# Fitting a nanobody to a flavin reductase

A surface made mostly of loops, where small side chains sit beside acidic ones, poses an awkward chemical problem. It offers little to bury, and its carboxylates need polar partners if they are to give up water. Such a site on a Micromonosporaceae flavin reductase was the target here.

Target sequence: MTAHVPVRPSWACAACAEDWPCDVRRAELAAEPRTSVMVFLAGHFGEAVGDLPAVPVGELYRRFLGGSSTAPARDNAKPWRRR

Starting nanobody: EVQLQASGGGLVQAGGSLRLSCAASGRTSDIFAVAWFRQAPGKEREFVTAIRWDSGVASYTDSVKGRFTISRDNAKNTVYLEMNSLKPEDTAVYYCATRLRYLGSPLRNDEAYEYWGQGTQVTVSS

Predicted structure:
Amino acid sequence: MTAHVPVRPSWACAACAEDWPCDVRRAELAAEPRTSVMVFLAGHFGEAVGDLPAVPVGELYRRFLGGSSTAPARDNAKPWRRR
Amino acid sequence: EVQLQASGGGLVQAGGSLRLSCAASGRTSDIFAVAWFRQAPGKEREFVTAIRWDSGVASYTDSVKGRFTISRDNAKNTVYLEMNSLKPEDTAVYYCATRLRYLGSPLRNDEAYEYWGQGTQVTVSS
């Protein structure tokens, strides 16, 4: 059984291929103290910034450390080209 | 702007194997992931597997884990699905599809896939 850990440098989840931290990993972390989780994810955020230079740093921040998304779901949730 | 050609289907006895191919052409530089979906007659289309283009990391629906393997050949812009230990319940039209990256959309979500192949029939006899 494969753990939900990141595959570097892509930061895909090894178990489910979703962007890490994936939904499963986030559910696991929800059982731990919030401050400990934030420190853990901040360290990984720093590594991801180095690994993923083509991804805007604000997007990585929201992915690892965002308490709520500030980006409009329409702009980020849709393909860059429709129909 | 992306064309997908799925091939390799056919009739096979239970326990047999098939290899499906999905060849991508056109504007392929932005592919984030390629997935296989399948639809049996009278059933809803279901997710089978996906592969991340950036990493080669794959995800599988539970019913095919250990039997199916997805792989890619970036030089040929082609994805393969090796299907082993086939069962009659695997009988379906298999579709490949490509998607771009965007937030909040799991790889299994068929609504996120913009380009779809025509499908290839897989029939597994008992």
């Amino acid at each position: 059984m494969t753990a939900h850990v990141p595959v570097r440098p892509s930061w895909a989840c090894a178990a489910c291929a979703e962007d890490w931290p994936c939904d499963v990993r986030r559910a696991e972390l929800a059982a731990e103290p919030r401050t400990s989780v934030m420190v853990f994810l901040a360290g990984h955020f720093g590594e991801a910034v180095g690994d993923l230079p083509a991804v805007p740093v604000g997007e990585l921040y929201r992915r690892f450390l965002g308490g709520s998304s500030t980006a409009p779901a329409r702009d980020n949730a849709k393909p860059w080209r429709r129909r | 702007e992306v064309q997908l050609q799925a091939s390799g289907g056919g009739l096979v006895q239970a326990g047999g194997s098939l290899r499906l191919s999905c060849a991508a052409s056109g504007r392929t530089s932005d592919i984030f992931a390629v997935a296989w979906f399948r639809q049996a007659p009278g059933k809803e289309r279901e997710f089978v597997t996906a592969i991340r283009w950036d990493s080669g990391v794959a995800s599988y629906t539970d019913s095919v884990k250990g039997r199916f393997t997805i792989s890619r050949d970036n030089a040929k812009n082609t994805v393969y699905l090796e299907m082993n230990s086939l069962k009659p319940e695997d009988t379906a039209v298999y579709y490949c599809a490509t998607r771009l990256r965007y937030l909040g959309s799991p790889l299994r979500n068929d609504e996120a896939y913009e380009y779809w192949g025509q499908g290839t029939q897989v029939t597994v006899s008992s």

All structures and binding outcomes were predictions, untested by experiment. Each mutant was compared with the parent sequence, the best design up to that point. Residues belong to the nanobody unless marked as the target's, and numbering is sequential along each chain.

Mutant 1. L103->F/E114->L changed two CDR3 residues: L103 had grazed target E59 and N76, and E114 the target's R81 to R83 tail. The modelled interface improved, and both edits were kept. F103 packed against target V55, E59 and W80, while L114 made no lasting contact, suggesting that the aromatic ring supplied the gain.

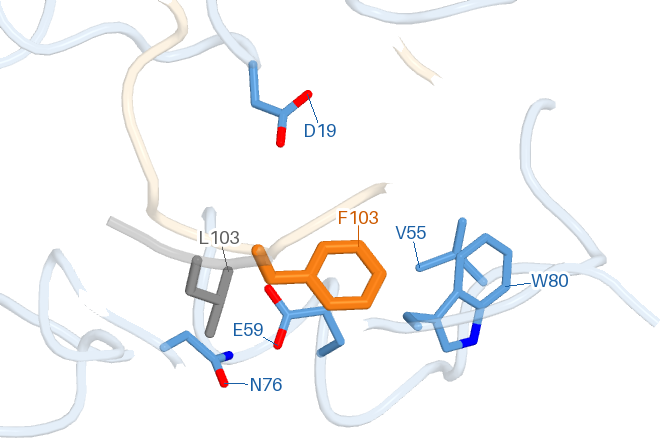
L103->F, with the old side chain in gray, the new one in orange, and target residues including V55, E59 and W80 in blue. These views use one predicted model apiece and draw its polar contacts as dashes; the text goes by what most predictions agree on, which may be fewer bonds.

Mutant 2. In CDR3, L100->Y/S105->L replaced a leucine resting on target P79 and a serine brushing target E18 and R74. The pair was predicted to impair binding and was dropped. Y100 only skimmed target R83, and L105 target E18, so the lost proline packing probably went uncompensated.

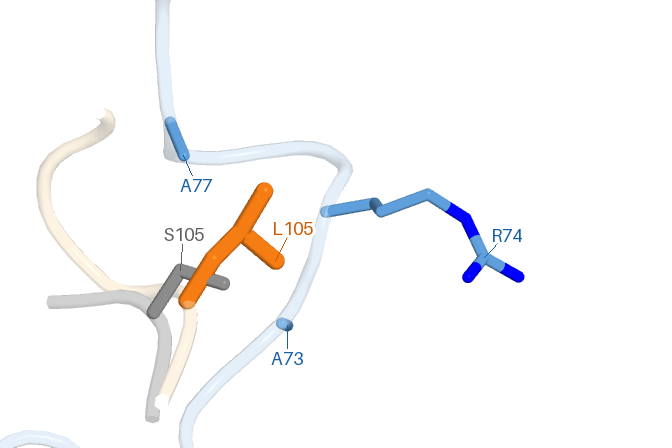
S105->L beside target A73, R74 and A77.

Mutant 3. S55->A/P106->K altered light contacts, from S55 in CDR2 to target S10 and A12, and from P106 in CDR3 to target E18. Predicted binding improved, making this the parent sequence. A55 kept the same contacts, while K106 lay against target E18 and formed a salt bridge with target D23. Charge pairing may have helped, though the edits were not separated here, and V57 lost its packing on target V7, A12 and A14.

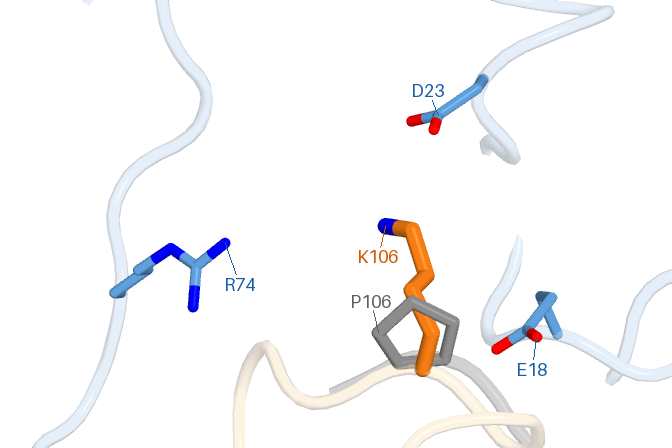
P106->K with target E18, D23 and R74.

Mutant 4. Next came R52->F/Y115->E. In CDR2, R52 had packed on target A12 and A17, hydrogen-bonded to the latter's backbone and paired with target D19; Y115 in CDR3 had grazed target R81. The modelled interface deteriorated sharply, leaving no reliable pose. Phenylalanine's inability to make arginine's polar bonds was a likely cause.

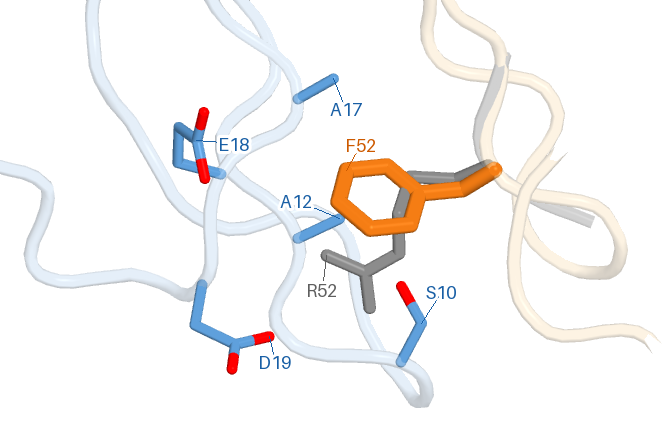
R52->F laid onto the parent's pose, near target A12, A17 and D19.

Mutant 5. R52->Y/Y115->H revisited the same two residues and their contacts. It was predicted to impair binding severely, and the nanobody could not be placed with confidence. Tyrosine can donate a hydrogen bond, but plausibly could not stand in for a positive charge beside target D19.

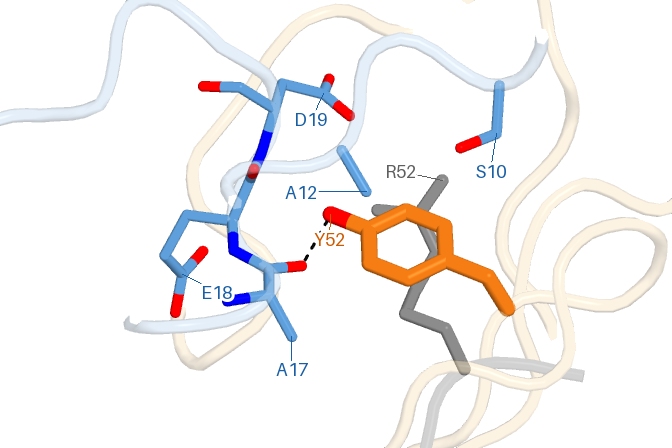
R52->Y with target A12, A17 and D19.

Mutant 6. R52->L/V57->F/L100->D changed that arginine along with V57 in CDR2, which lay on target A17, and L100, which lay on target P79 and R81. Predicted binding fell steeply, with no dependable pose. Losing the salt bridge, crowding the target alanine or putting a charge in a packed position could each have contributed.

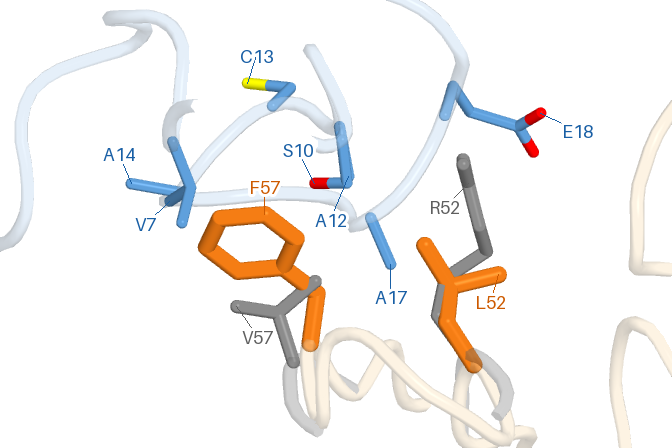
R52->L/V57->F laid onto the parent's pose, near target A12, A14 and A17.

Mutant 7. D30->Y/A58->M replaced a CDR1 aspartate paired with target R81 and a CDR2 alanine skimming target A15 to A17. The modelled interface deteriorated. Y30 found no steady partner and M58 added no contacts, pointing to the lost salt bridge as the probable cost.

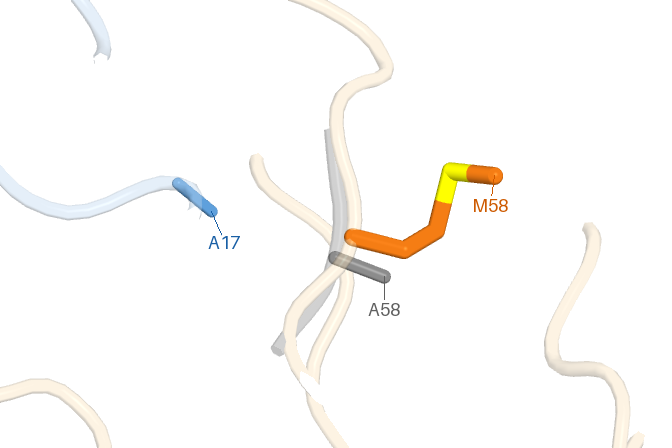
A58->M next to target A17.

Mutant 8. Before D54->K/F103->W, D54 in CDR2 sat against target S10, and F103 against target V55, P56, E59 and W80. The edits were predicted to impair binding greatly. In a shifted pose, K54 had no stable contact and W103 merely brushed target D19, E59 and R63. R52 also lost packing on target A17, as did Y102 on target K78 and P79. Tryptophan may have been too bulky, although the charge reversal could share the blame.

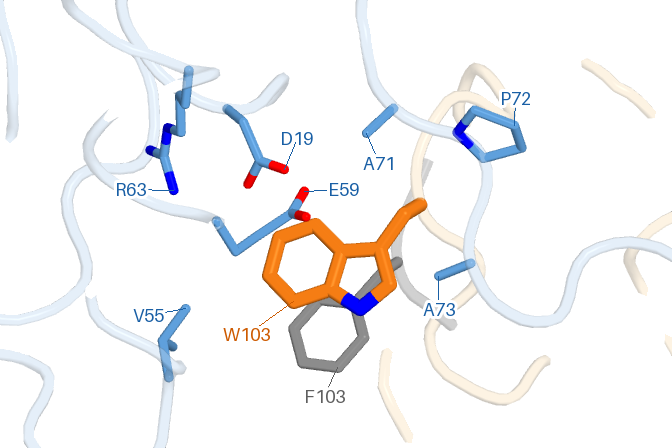
F103->W among target D19, V55, E59 and R63.

Mutant 9. D30->V/F32->M/R52->V changed the residues paired with target R81 and D19, plus F32 in CDR1, which lightly touched target D19. The modelled interface deteriorated badly, and no trustworthy pose emerged. Valine could preserve neither salt bridge, which probably mattered most.

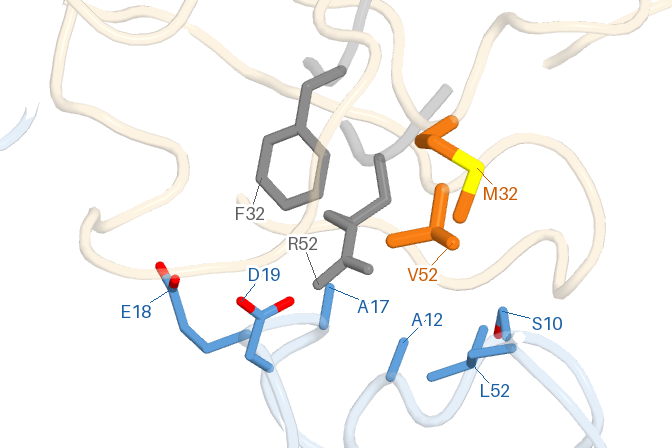
F32->M/R52->V with target A12, A17, D19 and L52.

Mutant 10. Y102->K/F103->H/L107->Y reworked CDR3. Y102 had covered target A77 to P79, F103 the patch around target V55, and L107 target A17 and E18, with a backbone hydrogen bond to the latter. A large loss of predicted binding followed, without a credible pose. Disturbing three packed side chains at once may have been too much.

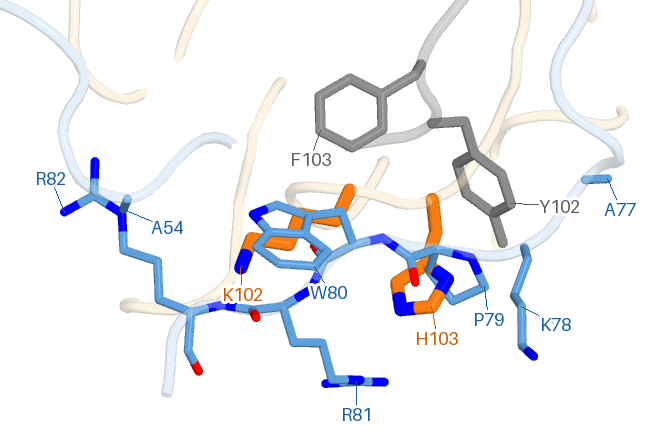
Y102->K/F103->H laid onto the parent's pose, near target A54 and A77 to R82.

Mutant 11. S105->A/L107->Y/Y115->H combined the same leucine edit with changes to residues grazing target E18 and R81. It was predicted to impair binding heavily, and the pose was unresolved. Since the other two residues had touched so little, suspicion fell on tyrosine fitting poorly in place of L107.

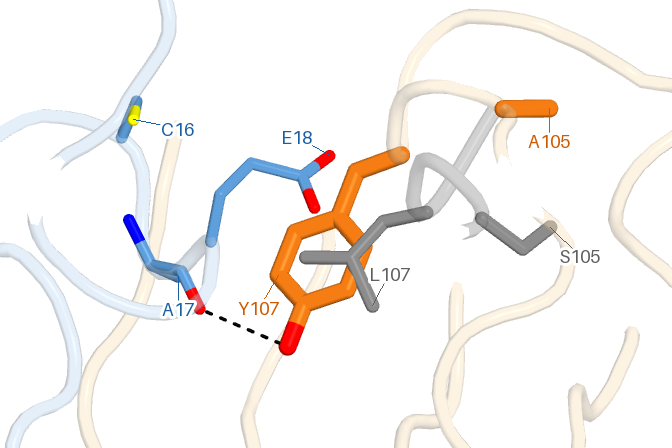
S105->A/L107->Y beside target C16, A17 and E18.

Mutant 12. F32->D/Y102->R/S105->G replaced the tyrosine on target A77 to P79 and two residues lightly touching target D19 and E18. The modelled interface improved, and all three edits entered the parent sequence. The pose shifted: R102 packed on target A54, while target D19 gained a hydrogen bond from the G105 backbone and a salt bridge from R99 in place of R101. A55 reached target V7 and V57 regained target A14, though S59 lost its bond to target C16. Glycine's flexibility may have let the loop settle, and R101 no longer sat near the like charge of target R63. D32 lay near the similarly charged target D19, which did not explain the gain.

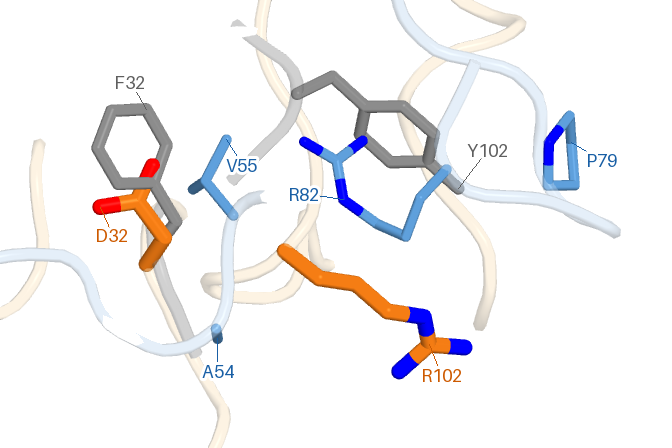
F32->D/Y102->R, with the old binder laid onto the new pose, near target A54, V55, P79 and R82.

Mutant 13. R52->N/R101->H exchanged two arginines, the first still bonded to target A17 and D19, the second skimming target A54 and V55 from CDR3. Predicted binding dropped sharply, with no convincing pose. Asparagine is polar, but was probably too short, and lacked the charge, to replace R52.

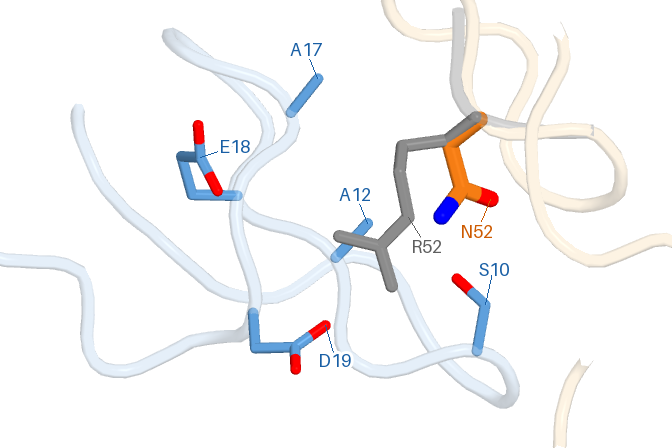
R52->N with target A12, A17 and D19.

Mutant 14. D30->E/K106->P/D110->E lengthened two acids that had no steady target contact and restored proline in place of the lysine paired with target D23. Predicted binding was essentially unchanged, so the parent sequence stayed. The pose moved, P106 brushed target E18 and A71 to A73, and D32 left the vicinity of target D19. Either the salt bridge was dispensable or reduced repulsion offset its loss.

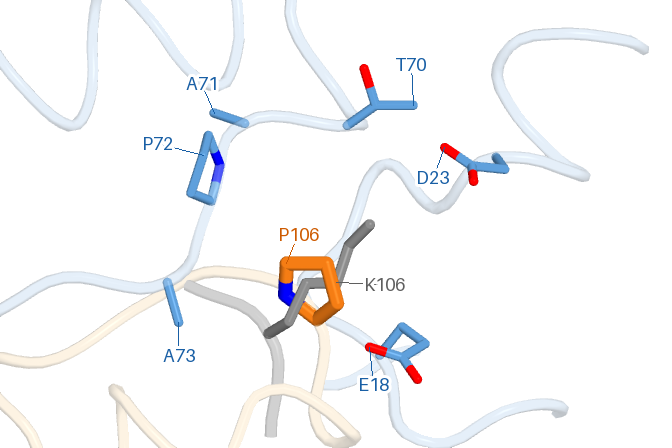
K106->P with target E18, D23 and T70 to A73.

Mutant 15. R102->Y/F103->L restored two starting residues at positions now packed on target A54 and A77, respectively. The modelled interface deteriorated. In an altered pose, Y102 only grazed target A54 and P56, L103 settled on target W80, and G105 lost its bond to target D19. The new packing, including K106 on target E18, apparently did not compensate.

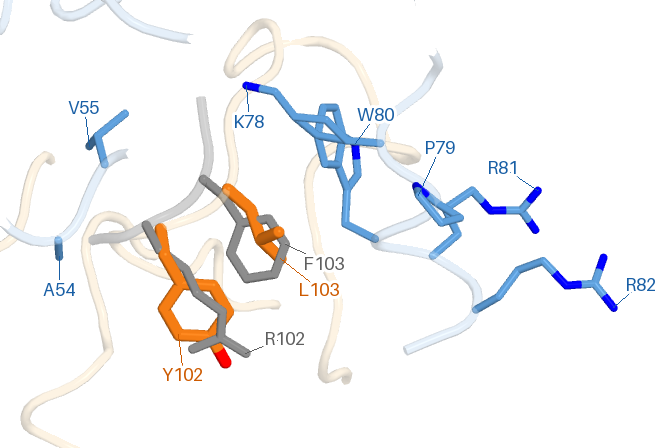
R102->Y/F103->L near target A54, V55 and W80.

Mutant 16. R52->M/R102->Q/G105->L changed two partners of target D19 and the arginine on target A54. The combination was predicted to impair binding drastically and gave no reliable pose. Methionine offers length without charge, and leucine may have restricted the backbone at position 105.

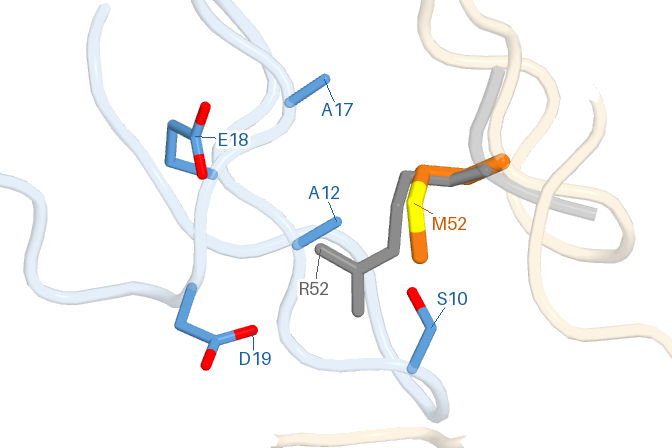
R52->M with target A12, A17 and D19.

The best design was mutant 12, carrying F32->D/S55->A/Y102->R/L103->F/S105->G/P106->K/E114->L. Its interface was modelled with confidence, and its predicted binding was far better than the starting nanobody's.

Final sequence: EVQLQASGGGLVQAGGSLRLSCAASGRTSDIDAVAWFRQAPGKEREFVTAIRWDAGVASYTDSVKGRFTISRDNAKNTVYLEMNSLKPEDTAVYYCATRLRRFGGKLRNDEAYLYWGQGTQVTVSS

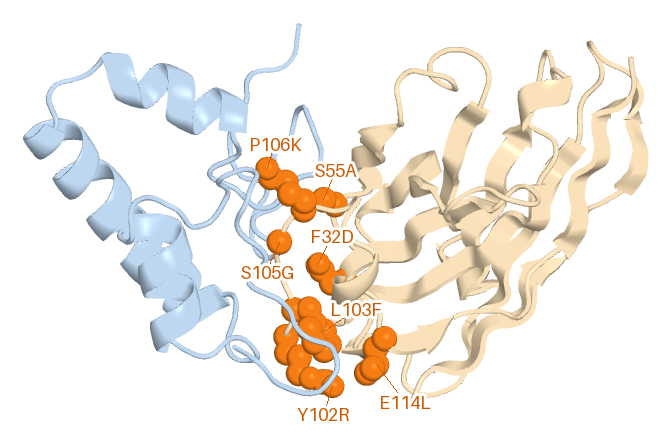
The final complex, with the target in pale blue, the nanobody in pale orange, and side chains that differ from the start as orange spheres.

The predictions favored a binder that surrounded target D19 with polar partners: arginines at 52 and 99 and the backbone of a glycine at 105. Every mutant lacking R52 fared far worse, although each carried other edits too. Around that center, they favored modest aliphatic side chains, with A55, V57 and L107 lying on the target loop from V7 to E18. Position 103 did best with phenylalanine, alongside an arginine at 102, while a lysine at 106 suited target D23 but appeared optional. The changes to avoid, as far as combined edits could show, were neutral residues at 52, tyrosine at 107, and tryptophan or histidine at 103.